The target is a flavoprotein from Streptomycetaceae, possibly a single domain of it: MTKSRVLYLISCAASPTRQVRTGVEKARAAGWDVCLVLTPSAARWLEGDMPELERLTGHPVRSTHKMPDEPDVLPPADAMVVAPATFNTLNKWAAGISDTLVMSLVNEALGLRLPLVALPHLSDGQAAHPAFARSVSFLRECGVTVLLDENGRPLAAPDYPWDAAFAALPTL

The starting design is a minibinder of 79 residues: SKRERQIAEAIKQINAVIKATEEEVAKKERQGNKEIKPLKIAFKQAQEAFERAKKRRDLERLQQLLRYFKNILKYIKAA

Co-folded model of the target and the binder:
């Protein structure tokens, strides 16, 4: 291999977030140079894991915008996976709200037409909210792969289906 | 025209990968493989994108989609 392709793995705060190490390992095994980016809440949940996650990826784990005088510390993304993607994140993304680092990154990536996959994790009540179906429909029209079952619900699996998200990316 | 030949070739290649993927899905389902269900969702969504790209005769999108289908097949085989 002469050159790695960069994947931003973006994790929101949901129960599968605790298993993000598995997601990173699987993406790296598939050949990606993985950069992990967390929502503020996910970063709080994973605070104790940060040193190990940074060793595993070989990159700083980002969760906040850099200060204006700080250098860029991540290589540019070639693709992004949002896993888990929460109700809040998917609705903000569809609305173009850029109030956090994660939202700024995914909104720019959508405008650049990068390969983009969302693996939603949310409650039945959230999935039934009309705003969710509208947001999913809009994101799909914009080229985002949003992985839901036939009833518009998160994929049910004994283990969080990280590989389904990575399978939805173009081959390296 | 050259463009129309390229579109036809891309569609032919994608159809071949789809057929191989359907055969592999059937094989995994006969084996009782429960990991295949989420991968089938990714496959279905790629097929929907393919139908749209065919209707639009969008060569660039068709060429991109071939890489998506090849990746899906890779994961299904490994499941």
């Amino acid at each position: 291999m002469t050159k790695s392709r960069v994947l931003y793995l973006i994790s929101c705060a949901a129960s599968p977030t605790r298993q993000v190490r598995t997601g990173v390992e699987k993406a790296r095994a598939a050949g990606w140079d993985v950069c992990l980016v967390l929502t503020p809440s996910a970063a709080r949940w994973l605070e104790g894991d940060m040193p190990e996650l940074e060793r595993l990826t070989g990159h700083p784990v980002r969760s906040t915008h850099k200060m204006p005088d700080e250098p860029d510390v991540l290589p540019p993304a070639d693709a992004m996976v949002v896993a888990p993607a929460t109700f809040n994140t998917l609705n903000k993304w569809a609305a173009g709200i850029s109030d956090t680092l994660v939202m700024s990154l995914v909104n720019e990536a959508l405008g650049l037409r990068l390969p983009l996959v969302a693996l939603p994790h949310l409650s039945d009540g959230q999935a039934a909210h009309p705003a969710f179906a509208r947001s999913v429909s809009f994101l799909r029209e914009c080229g985002v792969t949003v992985l839901l079952d036939e009833n518009g619900r998160p994929l049910a699996a004994p283990d969080y289906p990280w590989d389904a998200a990575f399978a939805a990316l173009p081959t390296l | 025209s050259k463009r129309e030949r390229q579109i036809a070739e891309a569609i032919k290649q994608i159809n071949a990968v789809i057929k191989a993927t359907e055969e592999e899905v059937a094989k995994k389902e006969r084996q009782g493989n429960k990991e295949i269900k989420p991968l089938k969702i990714a496959f279905k969504q790629a097929q929907e994108a393919f139908e749209r790209a065919k209707k639009r005769r969008d060569l660039e999108r068709l060429q991109q989609l071939l890489r998506y289908f090849k990746n899906i097949l890779k994961y299904i085989k490994a499941a």

The site combines loops and a short helical stretch of the target. The binder's second helix lies against target Val146, Leu147, Leu155, Pro161 and Ala164, while its third helix follows the target from Asp163 to Thr171. This surface offers mostly nonpolar side chains, along with backbone groups available for hydrogen bonding.

All structures and binding outcomes here are computed predictions, not laboratory measurements. Each trial makes substitutions in the binder and is compared with the reference, meaning the best design so far.

## Trial 1: Position 38

Q: Binder Pro38, in the second helix, rests against target Pro161. What does Pro38 to Val do?

A: Computed binding goes down sharply, and the model cannot place the binder reliably. Both residues are small and nonpolar, so the loss may reflect the shape of the proline ring or its restraint on the backbone.

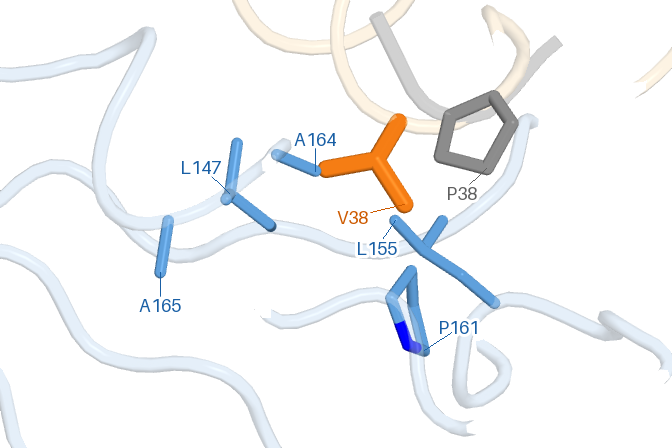
Pro38 to Val is overlaid on the reference pose, with the old side chain gray, the new one orange, and target residues including Leu155, Pro161 and Ala164 blue. Here and below, any dashes link polar atoms that lie close in one sampled model; the description keeps to bonds found in a majority of the models.

## Trial 2: Positions 67 and 71

Q: In the binder's third helix, Arg67 sits near the like-charged target Arg5 and hydrogen-bonds to the Thr171 backbone, while Asn71 bonds to the backbone of target Phe166 and Leu169. Both touch Pro170 and Thr171. How does Arg67 to Lys with Asn71 to Asp fare?

A: The pair is predicted to be strongly deleterious, leaving no dependable bound structure. Lysine keeps the charge, but aspartate cannot donate hydrogen bonds as asparagine does. That is a plausible cause, though neither substitution is tested alone.

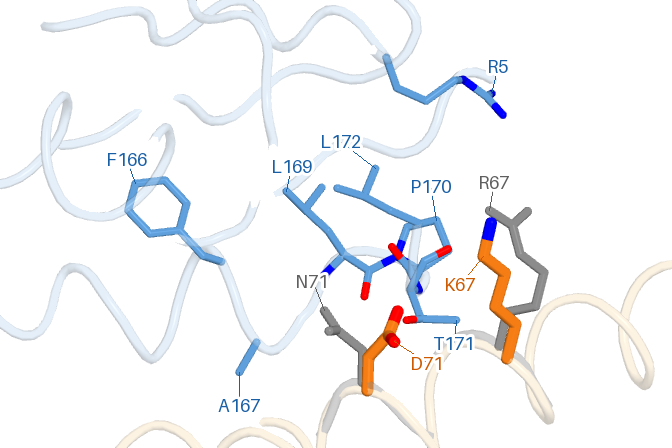
Arg67 to Lys and Asn71 to Asp appear on the reference pose beside target Arg5, Phe166, Leu169 and Thr171.

## Trial 3: Position 45

Q: Gln45, in the binder's second helix, hydrogen-bonds to the backbone of target Val146 and leans on Leu147. What follows from Gln45 to Ile?

A: By the model, this variant is far less likely to bind, and its placement is uncertain. Isoleucine is shorter, branched and nonpolar, which suggests that glutamine's reach and polar tip matter.

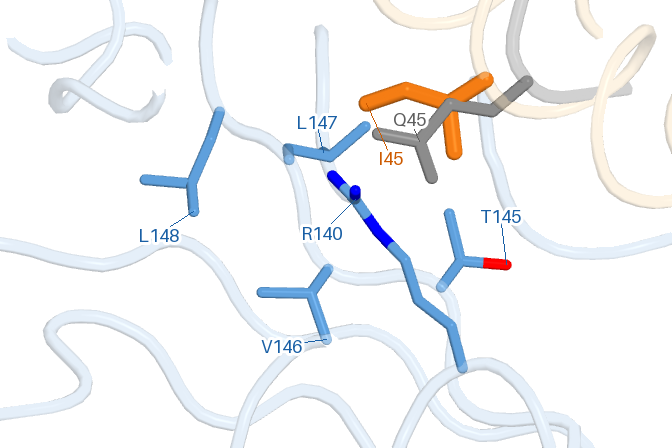
Gln45 to Ile is shown with target Arg140, Val146 and Leu147.

## Trial 4: Position 71

Q: The amide of binder Asn71 engages the target backbone at Phe166 and Leu169. What is the effect of Asn71 to Leu?

A: It is expected to reduce affinity greatly, and no trustworthy complex emerges. Leucine roughly matches asparagine in shape but its side chain forms no hydrogen bonds, so filling the space appears insufficient.

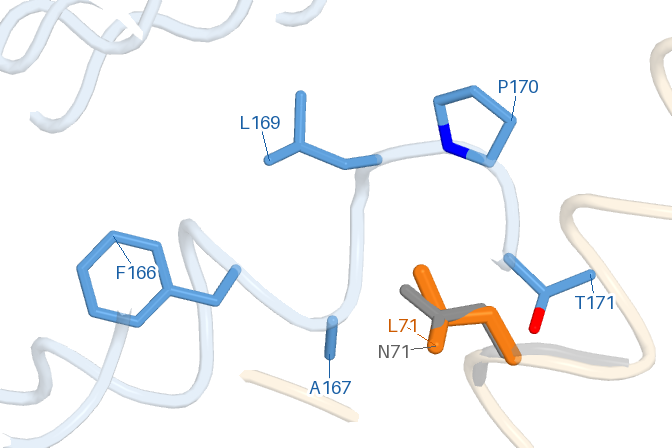
Asn71 to Leu is laid onto the reference pose near target Phe166, Leu169 and Pro170.

## Trial 5: Positions 45 and 71

Q: Binder Gln45 bonds to the target backbone at Val146, and Asn71 does so at Phe166 and Leu169. What happens with Gln45 to Asp and Asn71 to Arg?

A: Computed binding drops steeply, with no clear docking arrangement. Aspartate may be too short and lacks a donor, while arginine may be too long to fit. Either could account for the result.

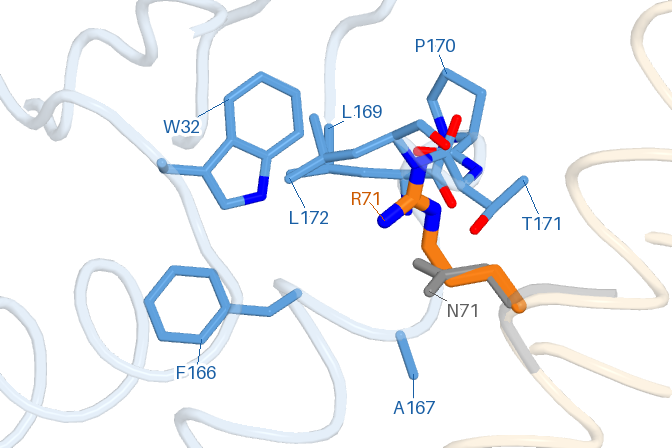
Asn71 to Arg is drawn on the reference pose with target Trp32, Phe166 and Leu169.

## Trial 6: Position 71

Q: Besides its hydrogen bonds, binder Asn71 fits against target Pro170 and Thr171. How does Asn71 to Tyr compare?

A: Tyrosine is predicted to be highly deleterious, and the binder's position becomes doubtful. Its hydroxyl can donate a hydrogen bond, but probably sits too far out on the rigid ring to replace the amide.

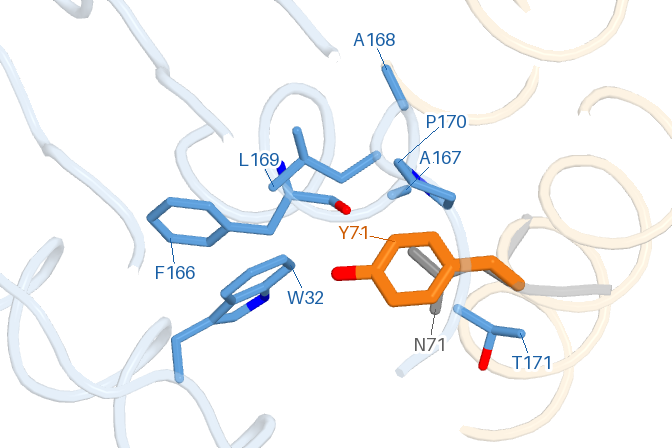
Asn71 to Tyr is superimposed on the reference pose among target Trp32, Phe166, Pro170 and Thr171.

## Trial 7: Positions 41 and 45

Q: Binder Ile41 touches target Leu155, and one helical turn away Gln45 meets target Val146 and Leu147. What comes of Ile41 to Trp with Gln45 to Trp?

A: The model finds binding much less likely and offers no reliable contacts. The bulky rings may crowd the target loop, although their separate effects are unknown.

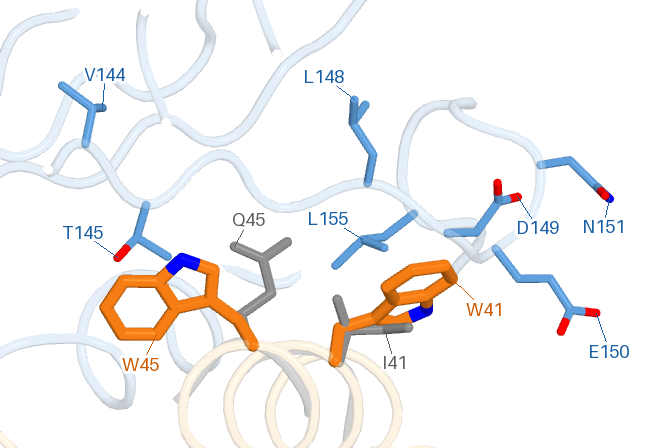
Ile41 to Trp and Gln45 to Trp appear on the reference pose with target Thr145, Leu148 and Leu155.

## Trial 8: Positions 39 and 67

Q: Binder Leu39, in the second helix, contacts target Ala164. Binder Arg67 lies along target Pro170 and Thr171, close to Arg5. What do Leu39 to Ile and Arg67 to Glu do together?

A: Computed binding goes up greatly, and both substitutions carry forward in the new reference. Ile39 only grazes target Ala164 and Ala167. Glu67 keeps the packing against Pro170 and Thr171 and the backbone-to-backbone hydrogen bond with Thr171.

Elsewhere, binder Gln45 trades its bond to target Val146 for one to Arg140, binder Arg52 also engages Arg140, and binder Tyr68 loses contact with target Ala168. Relief of the repulsion from Arg5 is a reasonable explanation, but the gain cannot be assigned to either substitution alone.

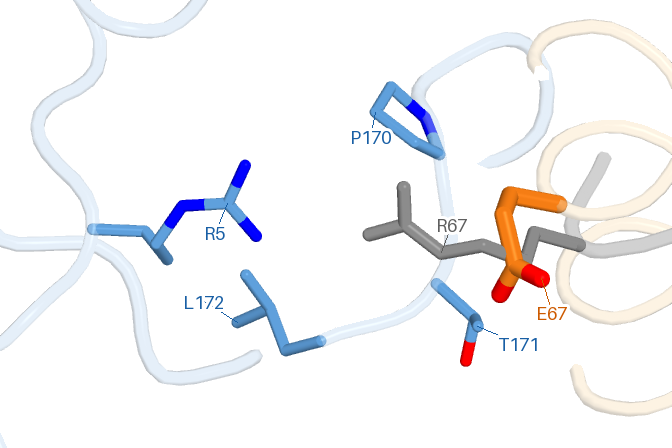
Arg67 to Glu is shown with target Arg5, Pro170, Thr171 and Leu172.

## Trial 9: Positions 42 and 71

Q: Binder Ala42, in the second helix, touches target Ala168. Binder Asn71 now bonds to the backbone of target Phe166, Ala167 and Leu169. How does Ala42 to Val with Asn71 to Leu fare?

A: A large reduction in affinity is expected, and the complex is poorly defined. Leucine alone is deleterious in trial 4, so this says little about valine.

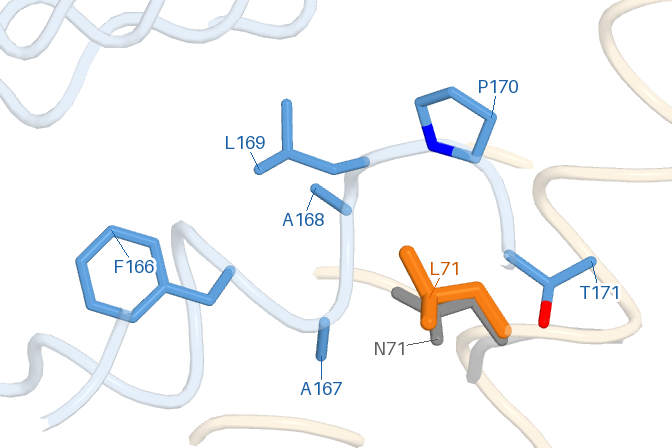
Asn71 to Leu is overlaid on the reference pose beside target Phe166, Ala167 and Leu169.

## Trial 10: Positions 45 and 52

Q: From the binder's second helix, Gln45 hydrogen-bonds to target Arg140, while Arg52 lies against that residue and bonds to its backbone. What results from Gln45 to Met and Arg52 to Glu?

A: Computed binding falls a long way, without a credible bound arrangement. Glutamate might seem suited to an arginine neighbor, but neither new side chain can donate a hydrogen bond. The pair likely disrupts the polar network around Arg140.

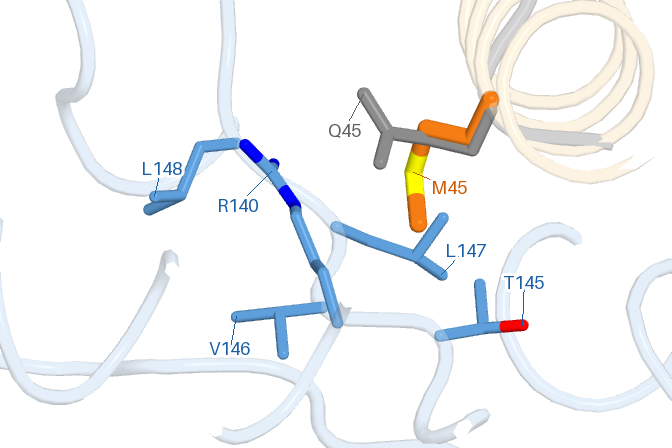
Gln45 to Met is placed on the reference pose with target Arg140, Val146 and Leu147.

## Trial 11: Position 71

Q: Binder Asn71 holds the target backbone at Phe166, Ala167 and Leu169. What does Asn71 to Tyr do with Ile39 and Glu67 present?

A: It is again predicted to be severely deleterious, with no settled placement. The preference for asparagine seems to persist across both backgrounds.

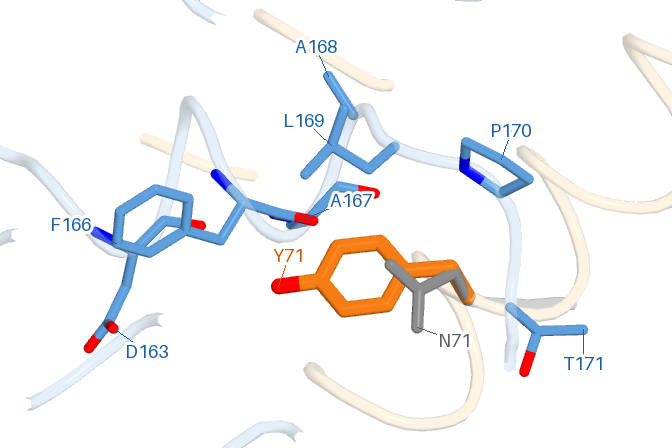
Asn71 to Tyr is drawn on the reference pose near target Asp163, Phe166 and Leu169.

## Trial 12: Position 71

Q: Binder Asn71 also nestles against target Leu169, Pro170 and Thr171. What about Asn71 to Trp?

A: This variant is much less likely to bind, by the model, which cannot dock it with certainty. Tryptophan has a donor in its ring, but its bulk presumably keeps that group from reaching the same backbone oxygens.

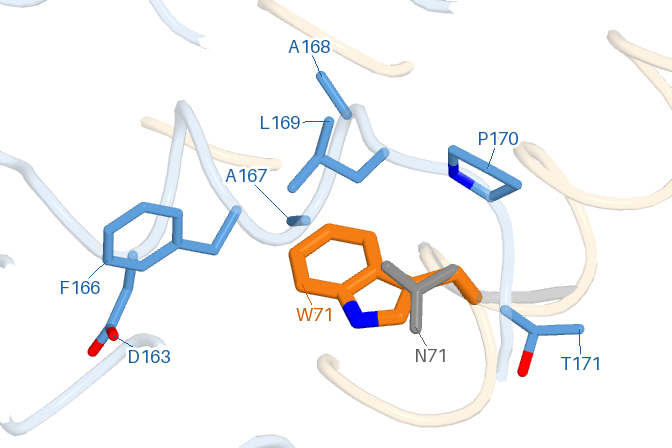
Asn71 to Trp is laid onto the reference pose by target Phe166, Leu169, Pro170 and Thr171.

## Trial 13: Positions 61 and 68

Q: In the binder's third helix, Arg61 bonds to the backbone of target Cys142 and lies near the like-charged Arg113. Binder Tyr68 contacts target Pro115, Leu169 and Pro170. What follows from Arg61 to Asn with Tyr68 to Phe?

A: The pair is expected to reduce affinity substantially. Phe68 keeps tyrosine's contacts and binder Ile72 gains one with target Ala167, but Asn61 finds no lasting partner. Binder Arg52 lets go of target Arg140, and binder Arg56 loses its bond to the Glu141 backbone. This pattern suggests that Arg61 helps secure that end of the interface, though a role for the tyrosine hydroxyl is not excluded.

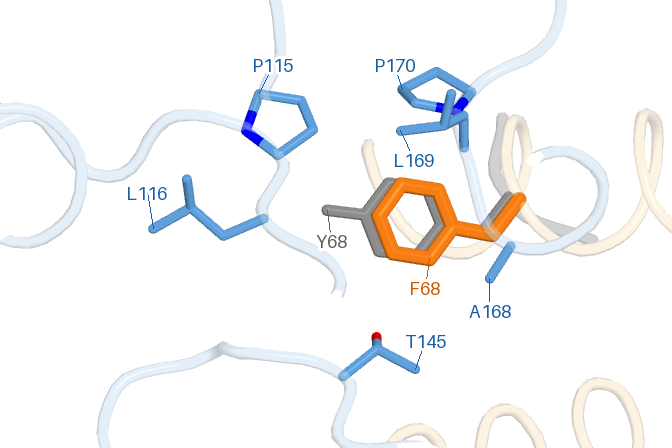
Tyr68 to Phe is shown with target Pro115, Leu169 and Pro170.

## Trial 14: Positions 61 and 75

Q: Binder Arg61 reaches the backbone of target Cys142, and Tyr75, further along the third helix, covers target Asp163, Phe166 and Ala167. How does Arg61 to Lys with Tyr75 to Ser compare?

A: Computed binding goes down markedly, and the interface cannot be read reliably. Serine probably leaves that patch uncovered, and lysine may not reproduce arginine's hydrogen bonding.

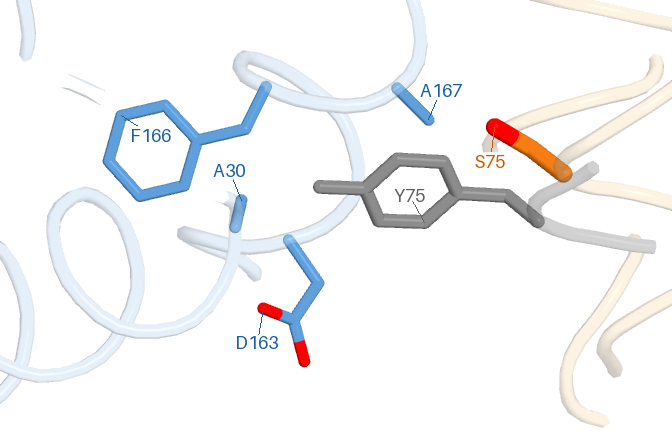
Tyr75 to Ser appears with target Ala30, Asp163, Phe166 and Ala167.

## Trial 15: Positions 67 and 71

Q: Binder Glu67 and Asn71 both touch target Pro170 and Thr171 and bond to the target backbone. What is the effect of Glu67 to Leu with Asn71 to Met?

A: The combination is predicted to be very deleterious and yields no convincing complex. Losing the Asn71 amide could be enough, while the cost of removing the negative charge remains unknown.

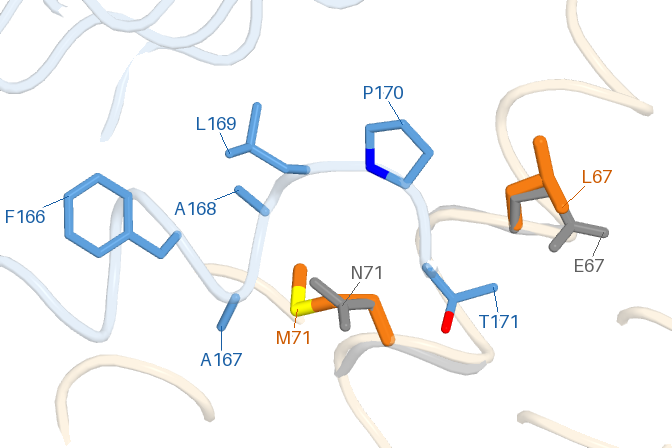
Glu67 to Leu and Asn71 to Met are set on the reference pose beside target Leu169, Pro170 and Thr171.

## Trial 16: Position 45

Q: Binder Gln45 makes a hydrogen bond with target Arg140. What does Gln45 to Phe do?

A: Expected affinity is greatly reduced, and the binding geometry is unresolved. As with isoleucine, a nonpolar side chain seems unable to stand in for the amide, despite the nearby target Leu147.

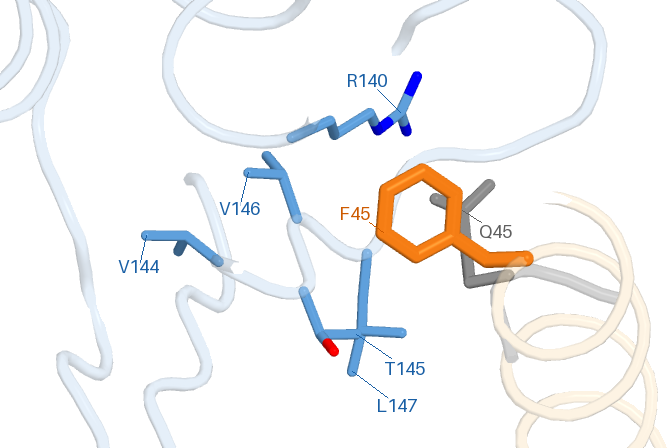
Gln45 to Phe is overlaid on the reference pose with target Arg140, Val146 and Leu147.

## Trial 17: Position 75

Q: Binder Tyr75 spans Asp163, Phe166 and Ala167 on the target helix. How does Tyr75 to Leu fare?

A: Binding becomes far less likely by the model, with no dependable orientation. Nonpolar character alone is apparently insufficient, and the broad ring, its hydroxyl or both may be needed.

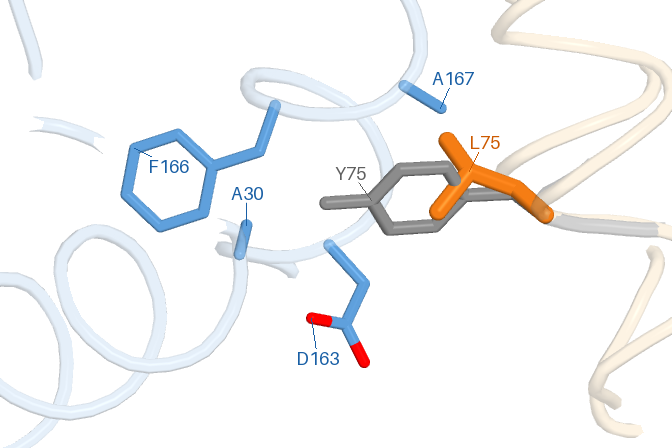
Tyr75 to Leu is drawn on the reference pose near target Asp163, Phe166 and Ala167.

## Trial 18: Position 68

Q: Binder Tyr68 sits against target Pro115, Leu169 and Pro170. What happens with Tyr68 to Ile?

A: The substitution is predicted to be beneficial and joins the reference. Ile68 contacts target Ala168 and Pro170. Binder Gln64 now meets target Pro115 and binder Arg52 adds packing against Glu141, while binder Lys70 loses touch with Thr171. A more compact nonpolar side chain may let its neighbors settle closer to the target.

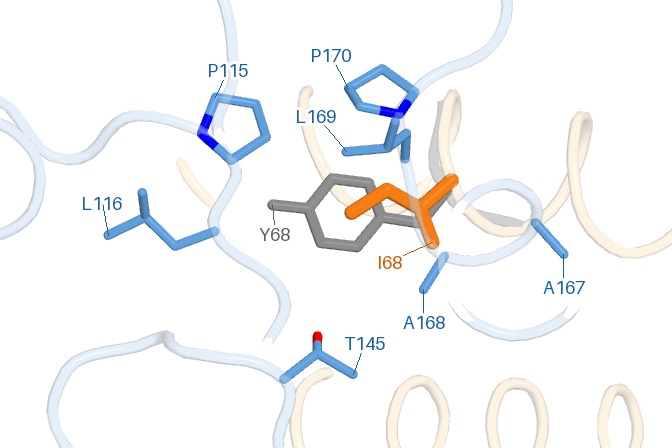
Tyr68 to Ile is shown with target Pro115, Ala168, Leu169 and Pro170.

## The final design

The best design combines Leu39 to Ile, Arg67 to Glu and Tyr68 to Ile. It has a confidently modelled interface and computed binding far above that of the start: SKRERQIAEAIKQINAVIKATEEEVAKKERQGNKEIKPIKIAFKQAQEAFERAKKRRDLERLQQLLEIFKNILKYIKAA

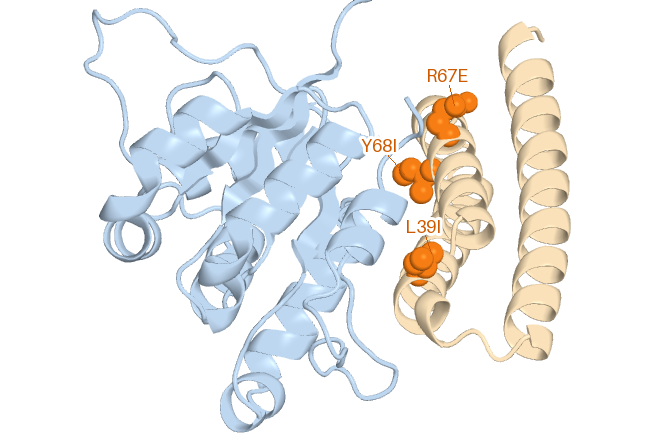
The whole final complex shows the target in pale blue and the binder in pale orange, with side chains that differ from the start as orange spheres.

## What this target wants from a binder

Along the binder's third helix, the predictions favor asparagine at 71 to hydrogen-bond with the target backbone, and tyrosine at 75 to cover the target helix. They prefer compact isoleucine to tyrosine at 68. Glutamate at 67, replacing a positive charge near target Arg5, is favored together with isoleucine at 39.

Along the second helix, they favor proline at 38 against target Pro161 and glutamine at 45 reaching Arg140. Binder Ile41 packs against target Leu147 and Leu155, and Arg52 engages Arg140. These two and Arg61 look worth keeping, though they are changed only in pairs. The final model also has salt bridges, untested by substitution, from binder Arg56 to target Glu141 and from binder Asp58 to target Arg113.

The predictions argue most clearly against replacing the amides at 45 and 71 with nonpolar or aromatic groups, shrinking Tyr75, or exchanging Pro38 for valine. Even on this largely nonpolar site, they favor well-placed hydrogen bonds over added bulk.